# Mutations in a minibinder against a TlpA family reductase

The target was a TlpA family protein disulfide reductase from Colwelliaceae.

Target sequence: MKLQSICLAASLFLLTISNAFAEQKASSNTPSNIVPDWQLTMQNGEPINWKMFEGKPVILHFWATWCPYCKRLQPKLVELVEKHPEVVLVGISFNEDEDAKPQDVLAERGYTFKTAVNGEEAVRKFGVSGTPTTFFIKRNGEAIFKYTSSDIKDPRLLKATQVIAEK

Starting binder sequence: VAELSPEELAEAFRELNFRLARALFQPGRSEEDVQEVVREARERFRAYPEAAREFDEILRKFREEAEEFRRRQ

A model of the two together, with the target as the first chain:
């Protein structure tokens, strides 16, 4: 029956979204692991877009100011790019109150990396389902690792940084 | 209630998860904010029992995470 087929498809689709987004994004079987283009703004109104980072290894960090696990992860991400200064750390803040000031929050935490604000378009394009979500992207634009945890002791964080830092 | 395409269902699921996380972790939010999200999820997923079950599991995990975070602070 049509309704039963919809329920089965919805079930498999939801499992894919909840647990398999990381698998699908990490799978070399996808037609392209090249990250989508995005064009956003910073808190001060200046543009920030993917084209500015072409050819560079990027750690792309989806976060929110109220997200406690984002706060836990951020010092580790900063440490990684301090160890690998060729790697660019860029934030995309989303799911915020209208008066949120994400760039000011980073400055208050002692960080200088840039963040886009109102990042919902990029959230949809990347298939982000929560915060934090952090992509490790090679110079050619290929995402080789998607990290949805905040365990700062995870050895994959350093390993992924080293991989994207390679030429 | 209108049928949702797979894309519409995925977007509804993401939106509700984002609102749930904000309700549980943002200072100044209350249990009423959480229950409002839960009620909407149960209504929107009434015809999608697997989505409803997955949402309930995420709710459980987020409540555990929120309590653990407060315990560490």

No experiment underlies these structures or binding outcomes; all are predictions.

## Arg22Tyr and Glu50Leu

The candidate carrying binder mutations Arg22Tyr and Glu50Leu came out behind the starting design in the prediction. Arg22, in helix 1, had rested against target Trp66 and Asn95, while Glu50, in helix 3, only grazed target Cys7. The candidate could not be placed reliably. Losing a positive charge near target Glu96 and Asp97 may have contributed.

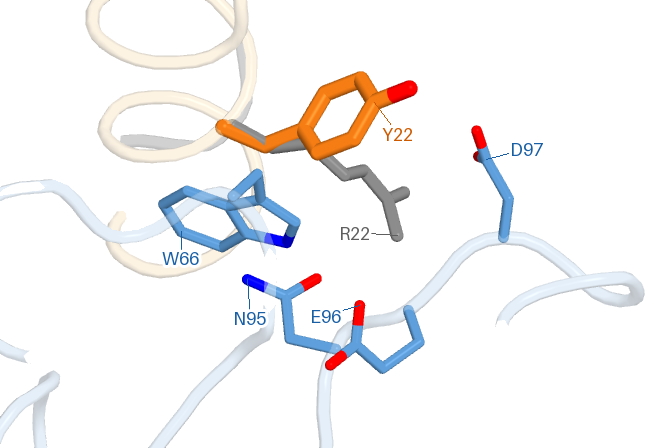
Arg22Tyr is overlaid on the earlier pose, with the old side chain gray, the new one orange, and target Trp66, Asn95, Glu96 and Asp97 blue. Each close-up shows one of several predicted models, with close polar atoms joined by dashes; the text goes by what most predictions agree on, which may be fewer bonds.

## Phe25Leu and Gln26His

Phe25Leu with Gln26His was predicted to be tolerated, but was not kept. In helix 1, Leu25 met target Trp66, Pro68 and Tyr69 as phenylalanine had, suggesting that an aliphatic side chain could also cover this surface. In the following loop, His26 preserved the hydrogen bond to target Asp97. As the binder shifted, its Arg22 gained a hydrogen bond to the target Asn95 backbone, and its Arg29 lost a salt bridge to Asp97.

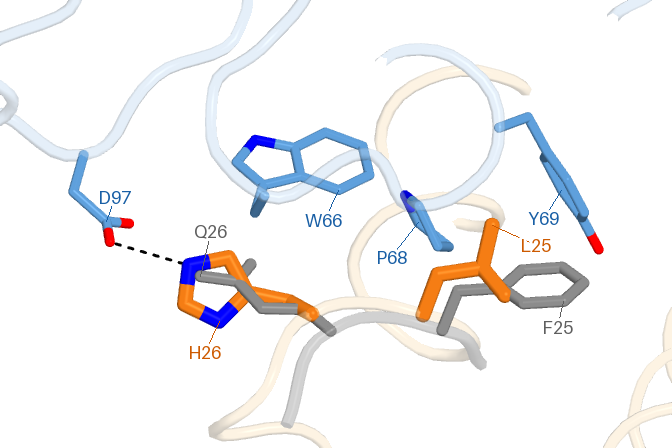
Phe25Leu and Gln26His are shown in the new pose with target Trp66, Pro68, Tyr69 and Asp97.

## Phe18Leu and Ile58Gln

Phe18Leu and Ile58Gln left the candidate about level with the starting design in silico, and neither was retained. Phe18, in helix 1, had nestled among target Phe94, Val123, Ser129 and Gly130, with a backbone hydrogen bond to Asn95. Ile58, in helix 3, had brushed target Ser18. No dependable pose emerged, so the tie did not establish that leucine filled the same site.

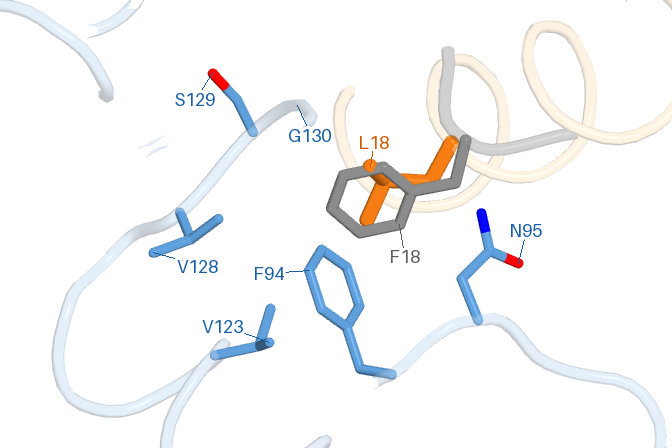
Phe18Leu is shown among target Phe94, Asn95, Val123, Ser129 and Gly130.

## Phe13Tyr and Glu65Gln

The combination of Phe13Tyr and Glu65Gln was computed to be neutral and was set aside. Binder position 13, previously without a stable partner, reached target Ile17 and Phe21 in a shifted pose. Binder position 65 exchanged packing and a backbone hydrogen bond with target Tyr69 for similar contacts with target Ala9. Gains and losses may have cancelled.

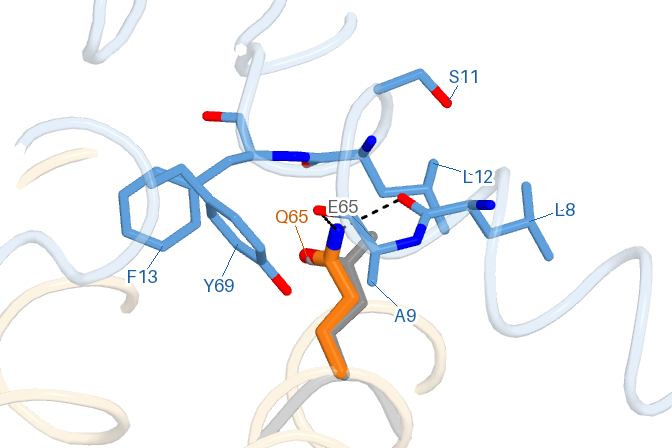
Glu65Gln is shown in the new pose with target residues including Ala9, Phe13 and Tyr69.

## Phe18Thr and Ala51Met

With Phe18Thr and Ala51Met, the candidate underperformed the starting design in silico. Its placement was uncertain. Binder Ala51 had made no consistent contact, whereas a small, polar threonine would plausibly cover less of target Phe94 and Val123 than the Phe18 ring had. The two effects were not separated.

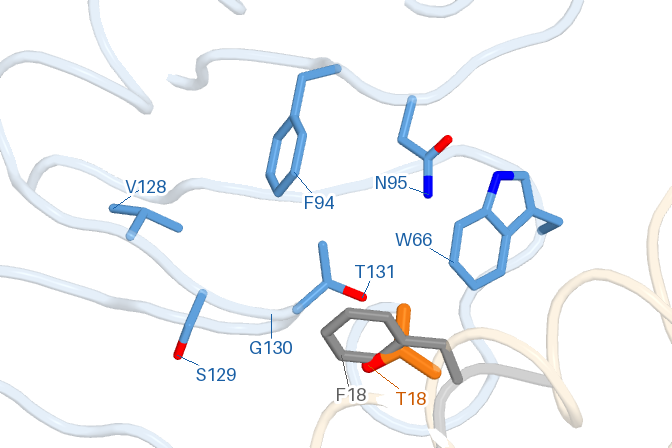
Phe18Thr appears beside target Trp66, Phe94, Asn95 and Ser129.

## Pro6Glu and Gln26Met

Pro6Glu plus Gln26Met was about as likely to bind as the starting design, by the model, and was not adopted. Binder position 6 had no lasting target contact in either form. Met26 lay against target Trp66 and Asp97 without glutamine's hydrogen bond, which suggested that this bond was dispensable in the shifted pose.

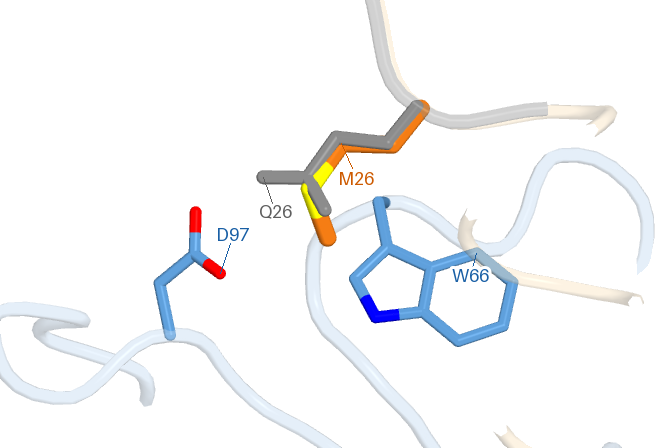
Gln26Met is shown in the new pose beside target Trp66 and Asp97.

## Ala10Arg, Arg14Met and Glu54Ala

Together, Ala10Arg, Arg14Met and Glu54Ala came out ahead in the prediction, giving a new best design so far. The binder shifted, and its Met14 kept the contact with target Ser129 while adding Leu14. Ala54, in helix 3, settled against target Phe13, the former partner of binder Ala10, while Arg10 skimmed target Leu14, Ile17, Ser18 and Phe21. Replacing charges at positions 14 and 54 probably suited this hydrophobic stretch, although no mutation was tested alone.

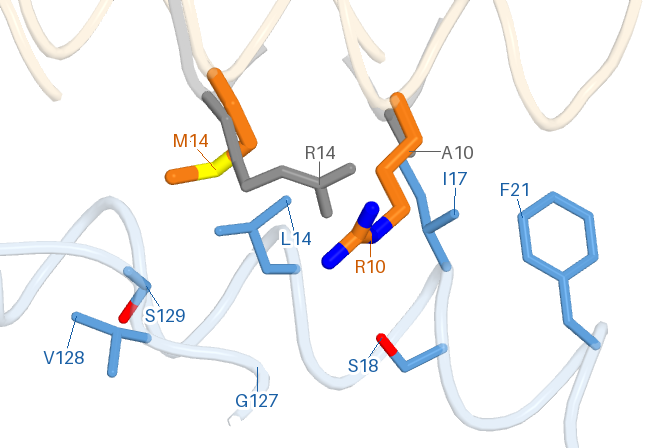
Arg14Met and Ala10Arg are shown with target Leu14, Ile17, Ser18, Phe21 and Ser129.

## Phe18Trp and Phe25Tyr

Phe18Trp with Phe25Tyr was predicted to be severely damaging relative to the best design so far. Binder Phe18 had contacted target Phe94, Asn95, Val123 and Ser129, and binder Phe25 had covered target Ile6, Trp66 and Pro68. A bulkier indole or a buried hydroxyl might have fitted poorly, but there was no trustworthy pose to distinguish these explanations.

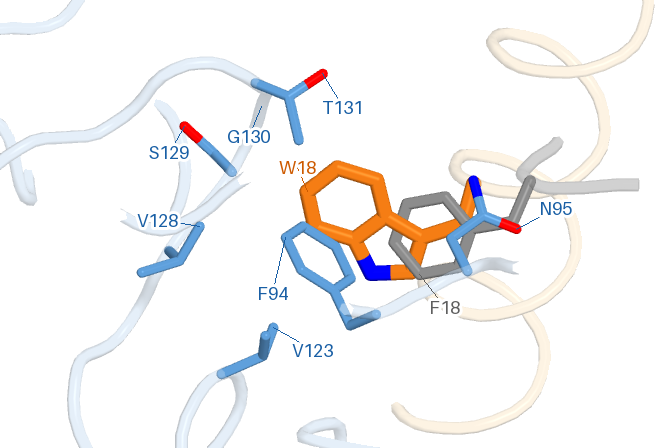
Phe18Trp is shown among target Phe94, Asn95, Val123 and Ser129.

## Glu65Arg and Phe69Val

Glu65Arg and Phe69Val were computed to be favorable and were carried forward. In helix 3, position 65 moved from target Leu3 to Tyr69, and Val69 touched target Tyr69 as well as Pro68. Hydrogen bonds also appeared from binder Asn17 to the target Ser129 backbone and from binder Glu68 to target Tyr69. The smaller valine may have let the helix settle, with arginine offering a long side chain for the tyrosine ring to lie against.

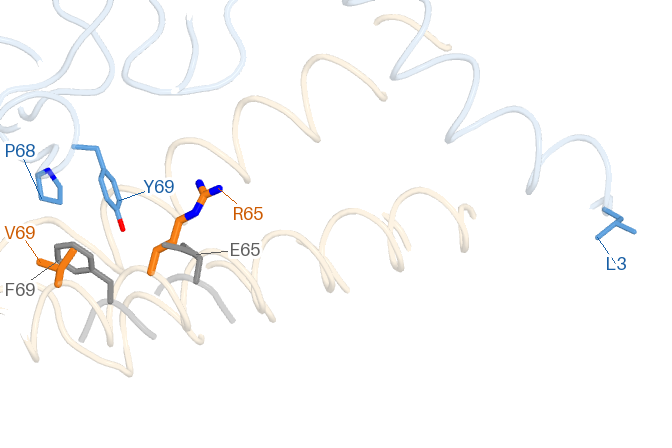
Glu65Arg and Phe69Val appear with target Leu3, Pro68 and Tyr69.

## Phe18Tyr and Val69Arg

The candidate with Phe18Tyr and Val69Arg fell far behind the best design so far in the prediction. It could not be positioned with confidence. Tyrosine added a hydroxyl to the ring facing target Phe94 and Val123, and arginine put bulk and charge where valine had met target Pro68 and Tyr69. Either could have disrupted nonpolar packing.

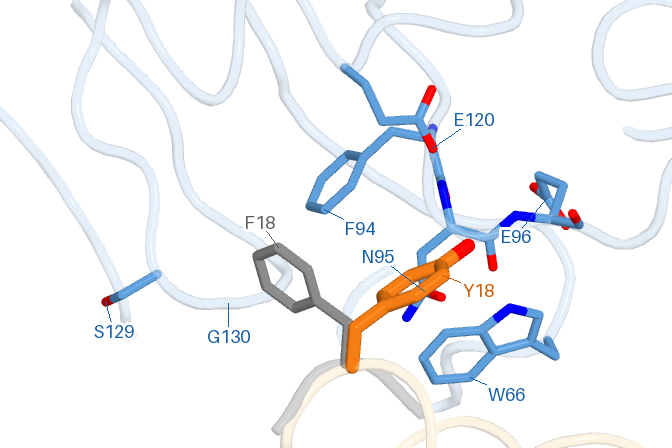
Phe18Tyr is overlaid on the earlier pose near target Phe94, Asn95, Glu120 and Ser129.

## Phe13Tyr and Ile58Leu

Phe13Tyr, now paired with Ile58Leu, outperformed the best design so far in silico, and both were kept. Binder position 13 went from a glancing contact with target Phe13 to packing against target Ile17. Leu58 had no stable target partner, but the shifted pose brought binder Glu50 onto target Phe13. Since the earlier Phe13Tyr candidate had been neutral, any benefit from tyrosine may have depended on the surrounding sequence.

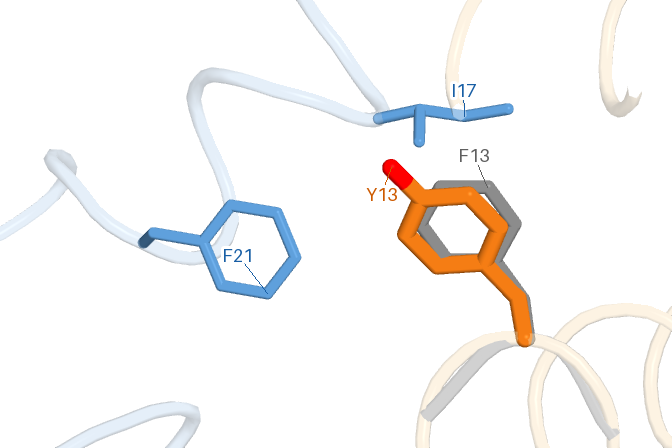
Phe13Tyr is shown in the new pose beside target Ile17 and Phe21.

## Asn17Ser and Glu64Arg

Asn17Ser and Glu64Arg made the candidate less likely to bind, by the model. The hydrogen bond from binder position 17 to the target Ser129 backbone disappeared, perhaps because serine was too short. Position 64 engaged the target in neither form. The binder also moved, its Leu58 gaining target Leu14 and its Glu50 losing target Phe13.

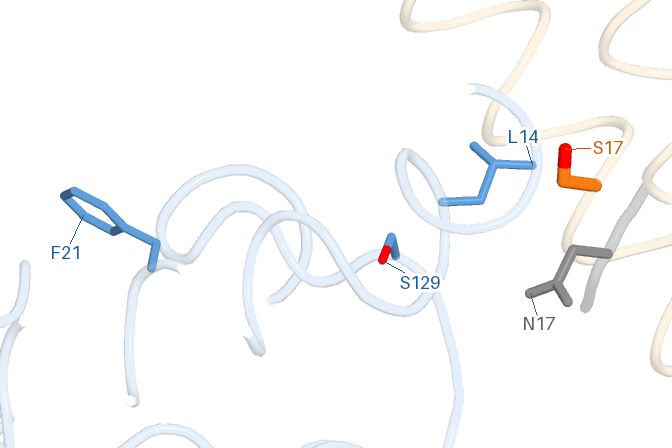
Asn17Ser appears with target Leu14, Phe21 and Ser129.

## Leu16Ala and Tyr48His

Leu16Ala with Tyr48His was computed to be unfavorable. Neither position, in helix 1 and a binder loop respectively, held a target contact before or after, so direct contacts did not explain the result. In the altered pose, binder Arg22 gained a hydrogen bond to the target Glu96 backbone, and binder Glu50 left target Phe13.

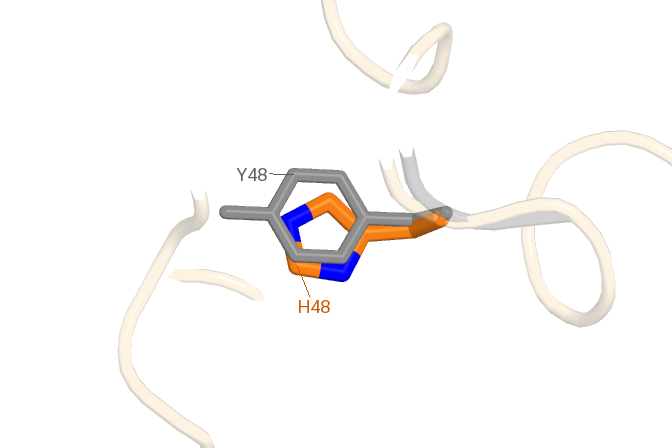
Tyr48His is shown in the new pose, with no target residue near enough to draw.

## Phe18Leu and Arg72Ala

Combining Phe18Leu with Arg72Ala gave a candidate that greatly underperformed in silico. It had no reliable pose, even though alanine removed a possible repulsion between binder Arg72 and target Arg72. The earlier Phe18Leu candidate had tied with the starting design, so either the ring mattered more in this interface or the accompanying mutations made the difference.

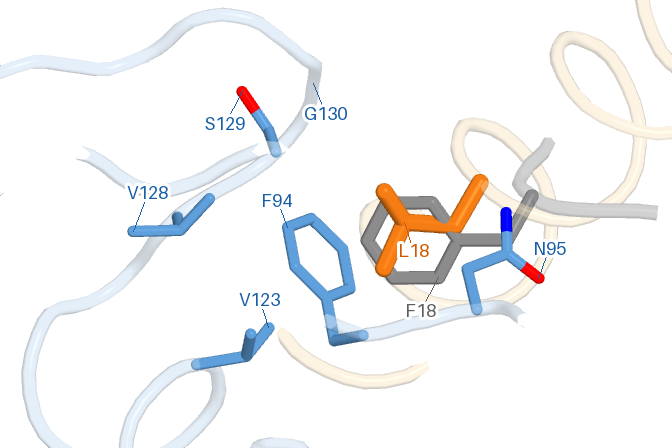
Phe18Leu appears beside target Phe94, Asn95, Val123 and Ser129.

## Gln26Lys and Glu36Arg

Gln26Lys and Glu36Arg were predicted to be advantageous and joined the best design so far. Lys26 stayed against target Trp66 and replaced the hydrogen bond to target Asp97 with a salt bridge, while binder Arg29 lost its own. Arg36, in helix 2, had no regular target contact. With the shift in pose, binder Met14 regained target Leu14, binder Phe25 regained target Ile6, and binder Arg22 formed a hydrogen bond to target Asn95. Charge pairing and these adjustments may both have helped.

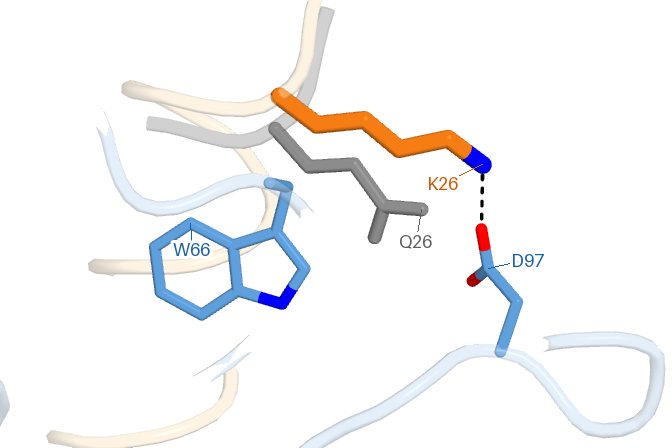
Gln26Lys is shown with target Trp66 and Asp97.

## Leu9Phe and Arg22Glu

Leu9Phe plus Arg22Glu was computed to be strongly unfavorable. Binder Leu9 had leaned on target Phe13. Binder Arg22 had lain along target Trp66, Asn95 and Glu96, with a hydrogen bond to Asn95 and a salt bridge to Asp97. Reversing its charge probably caused repulsion from this acidic loop, although no credible pose was available to confirm it.

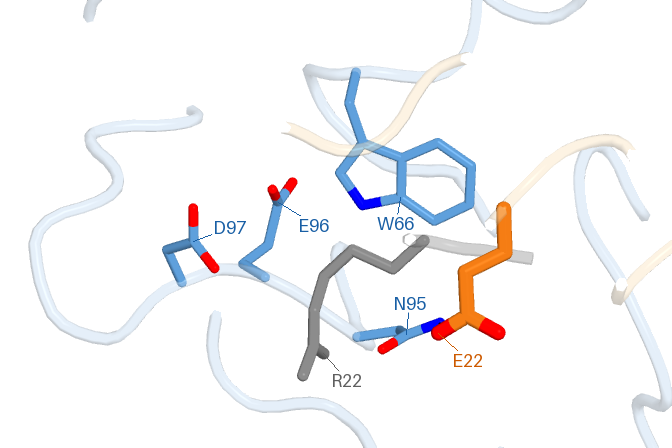
Arg22Glu appears with target Trp66, Asn95, Glu96 and Asp97.

## Phe25Arg and Glu68Trp

By the model, the candidate bearing Phe25Arg and Glu68Trp was much less likely to bind. Its position on the target was unresolved. Binder Glu68 had only grazed target Lys2, whereas binder Phe25 had covered target Ile6, Trp66 and Pro68. Placing a charge on that nonpolar patch was a plausible cause, consistent with the earlier tolerance of leucine.

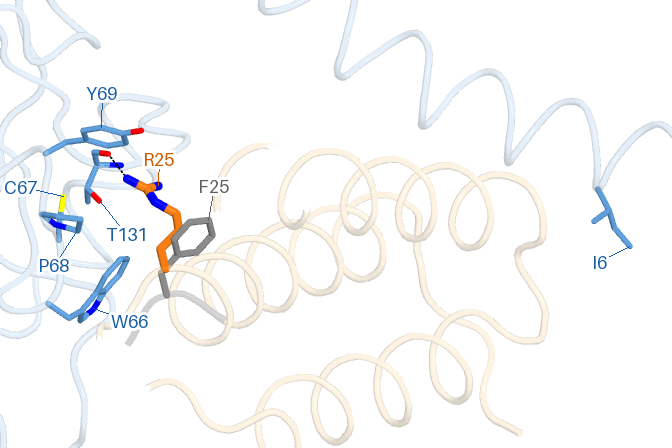
Phe25Arg is shown near target Ile6, Trp66, Pro68 and Tyr69.

## Phe18His, Ala21Thr and Phe62Leu

Phe18His, Ala21Thr and Phe62Leu together came out far behind in the prediction. His18 kept the backbone hydrogen bond to target Asn95 and the contact with Ser129, but lost Phe94 and Val123. Binder Thr21 met target Ile6 and Trp66 more fully than alanine had, while binder Leu62 retained little of phenylalanine's contact with Ile6. Lost hydrophobic packing at positions 18 and 62 may have outweighed any gain.

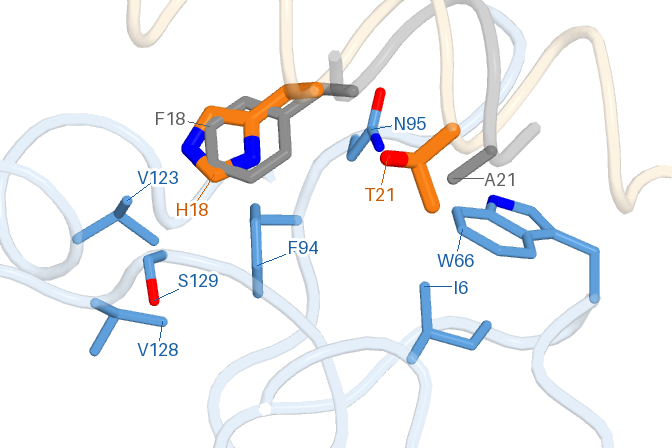
Phe18His and Ala21Thr appear with target Ile6, Trp66, Phe94, Asn95, Val123 and Ser129.

## Phe18Ser and Arg65Tyr

Phe18Ser with Arg65Tyr was predicted to be highly damaging. No convincing pose was obtained. Binder Arg65 had by then only brushed target Tyr69, so the inability of a small, polar serine to cover target Phe94 and Val123 seemed the likelier cause, though it was not isolated.

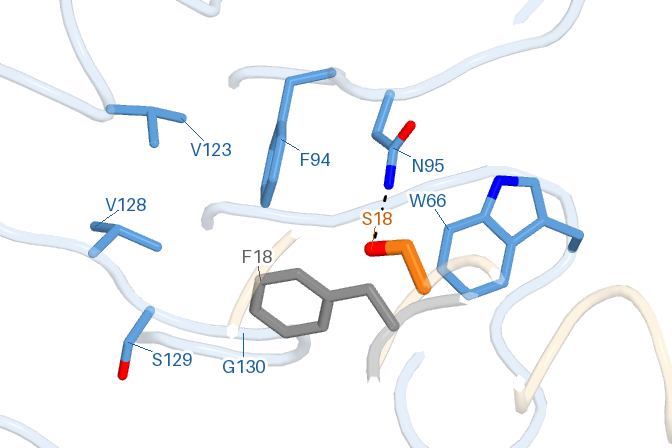
Phe18Ser is shown among target Phe94, Asn95, Val123 and Ser129.

## The final design and what the predictions favored

The overall best design was the candidate that introduced Gln26Lys and Glu36Arg. It also carried Ala10Arg, Phe13Tyr, Arg14Met, Glu54Ala, Ile58Leu, Glu65Arg and Phe69Val. It came out far ahead of the starting design in the prediction, with a confidently modelled interface.

Final binder sequence: VAELSPEELREAYMELNFRLARALFKPGRSEEDVQRVVREARERFRAYPEAARAFDELLRKFRERAEEVRRRQ

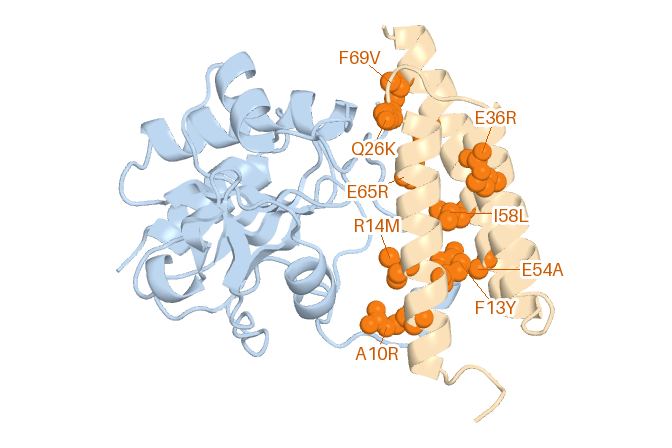
The final complex is shown with the target pale blue, the binder pale orange, and side chains that differ from the start as orange spheres.

Because mutations always came in groups, preferences at single positions remained inferences. The predictions favored phenylalanine at binder position 18, against target Phe94, Val123 and Ser129, and a hydrophobic residue at 25, against target Trp66 and Pro68. Beside these, they favored positive side chains at 22 and 26 for target Asp97, and asparagine at 17 for the target Ser129 backbone.

They also favored largely nonpolar cover for target Phe13 and Leu14, supplied by binder Leu9, Tyr13, Met14, Ala51 and Ala54, with binder Arg10 lying against target Ile17. Further along helix 3, the preferred design placed Phe62 on target Ile6 and a compact valine at 69 on target Pro68 and Tyr69.

The changes to avoid, by the model, were a negative charge at binder position 22, arginine at 25 or 69, a shorter side chain at 17 and, most consistently, replacement of Phe18, which at best gave a tie and usually accompanied a large predicted loss.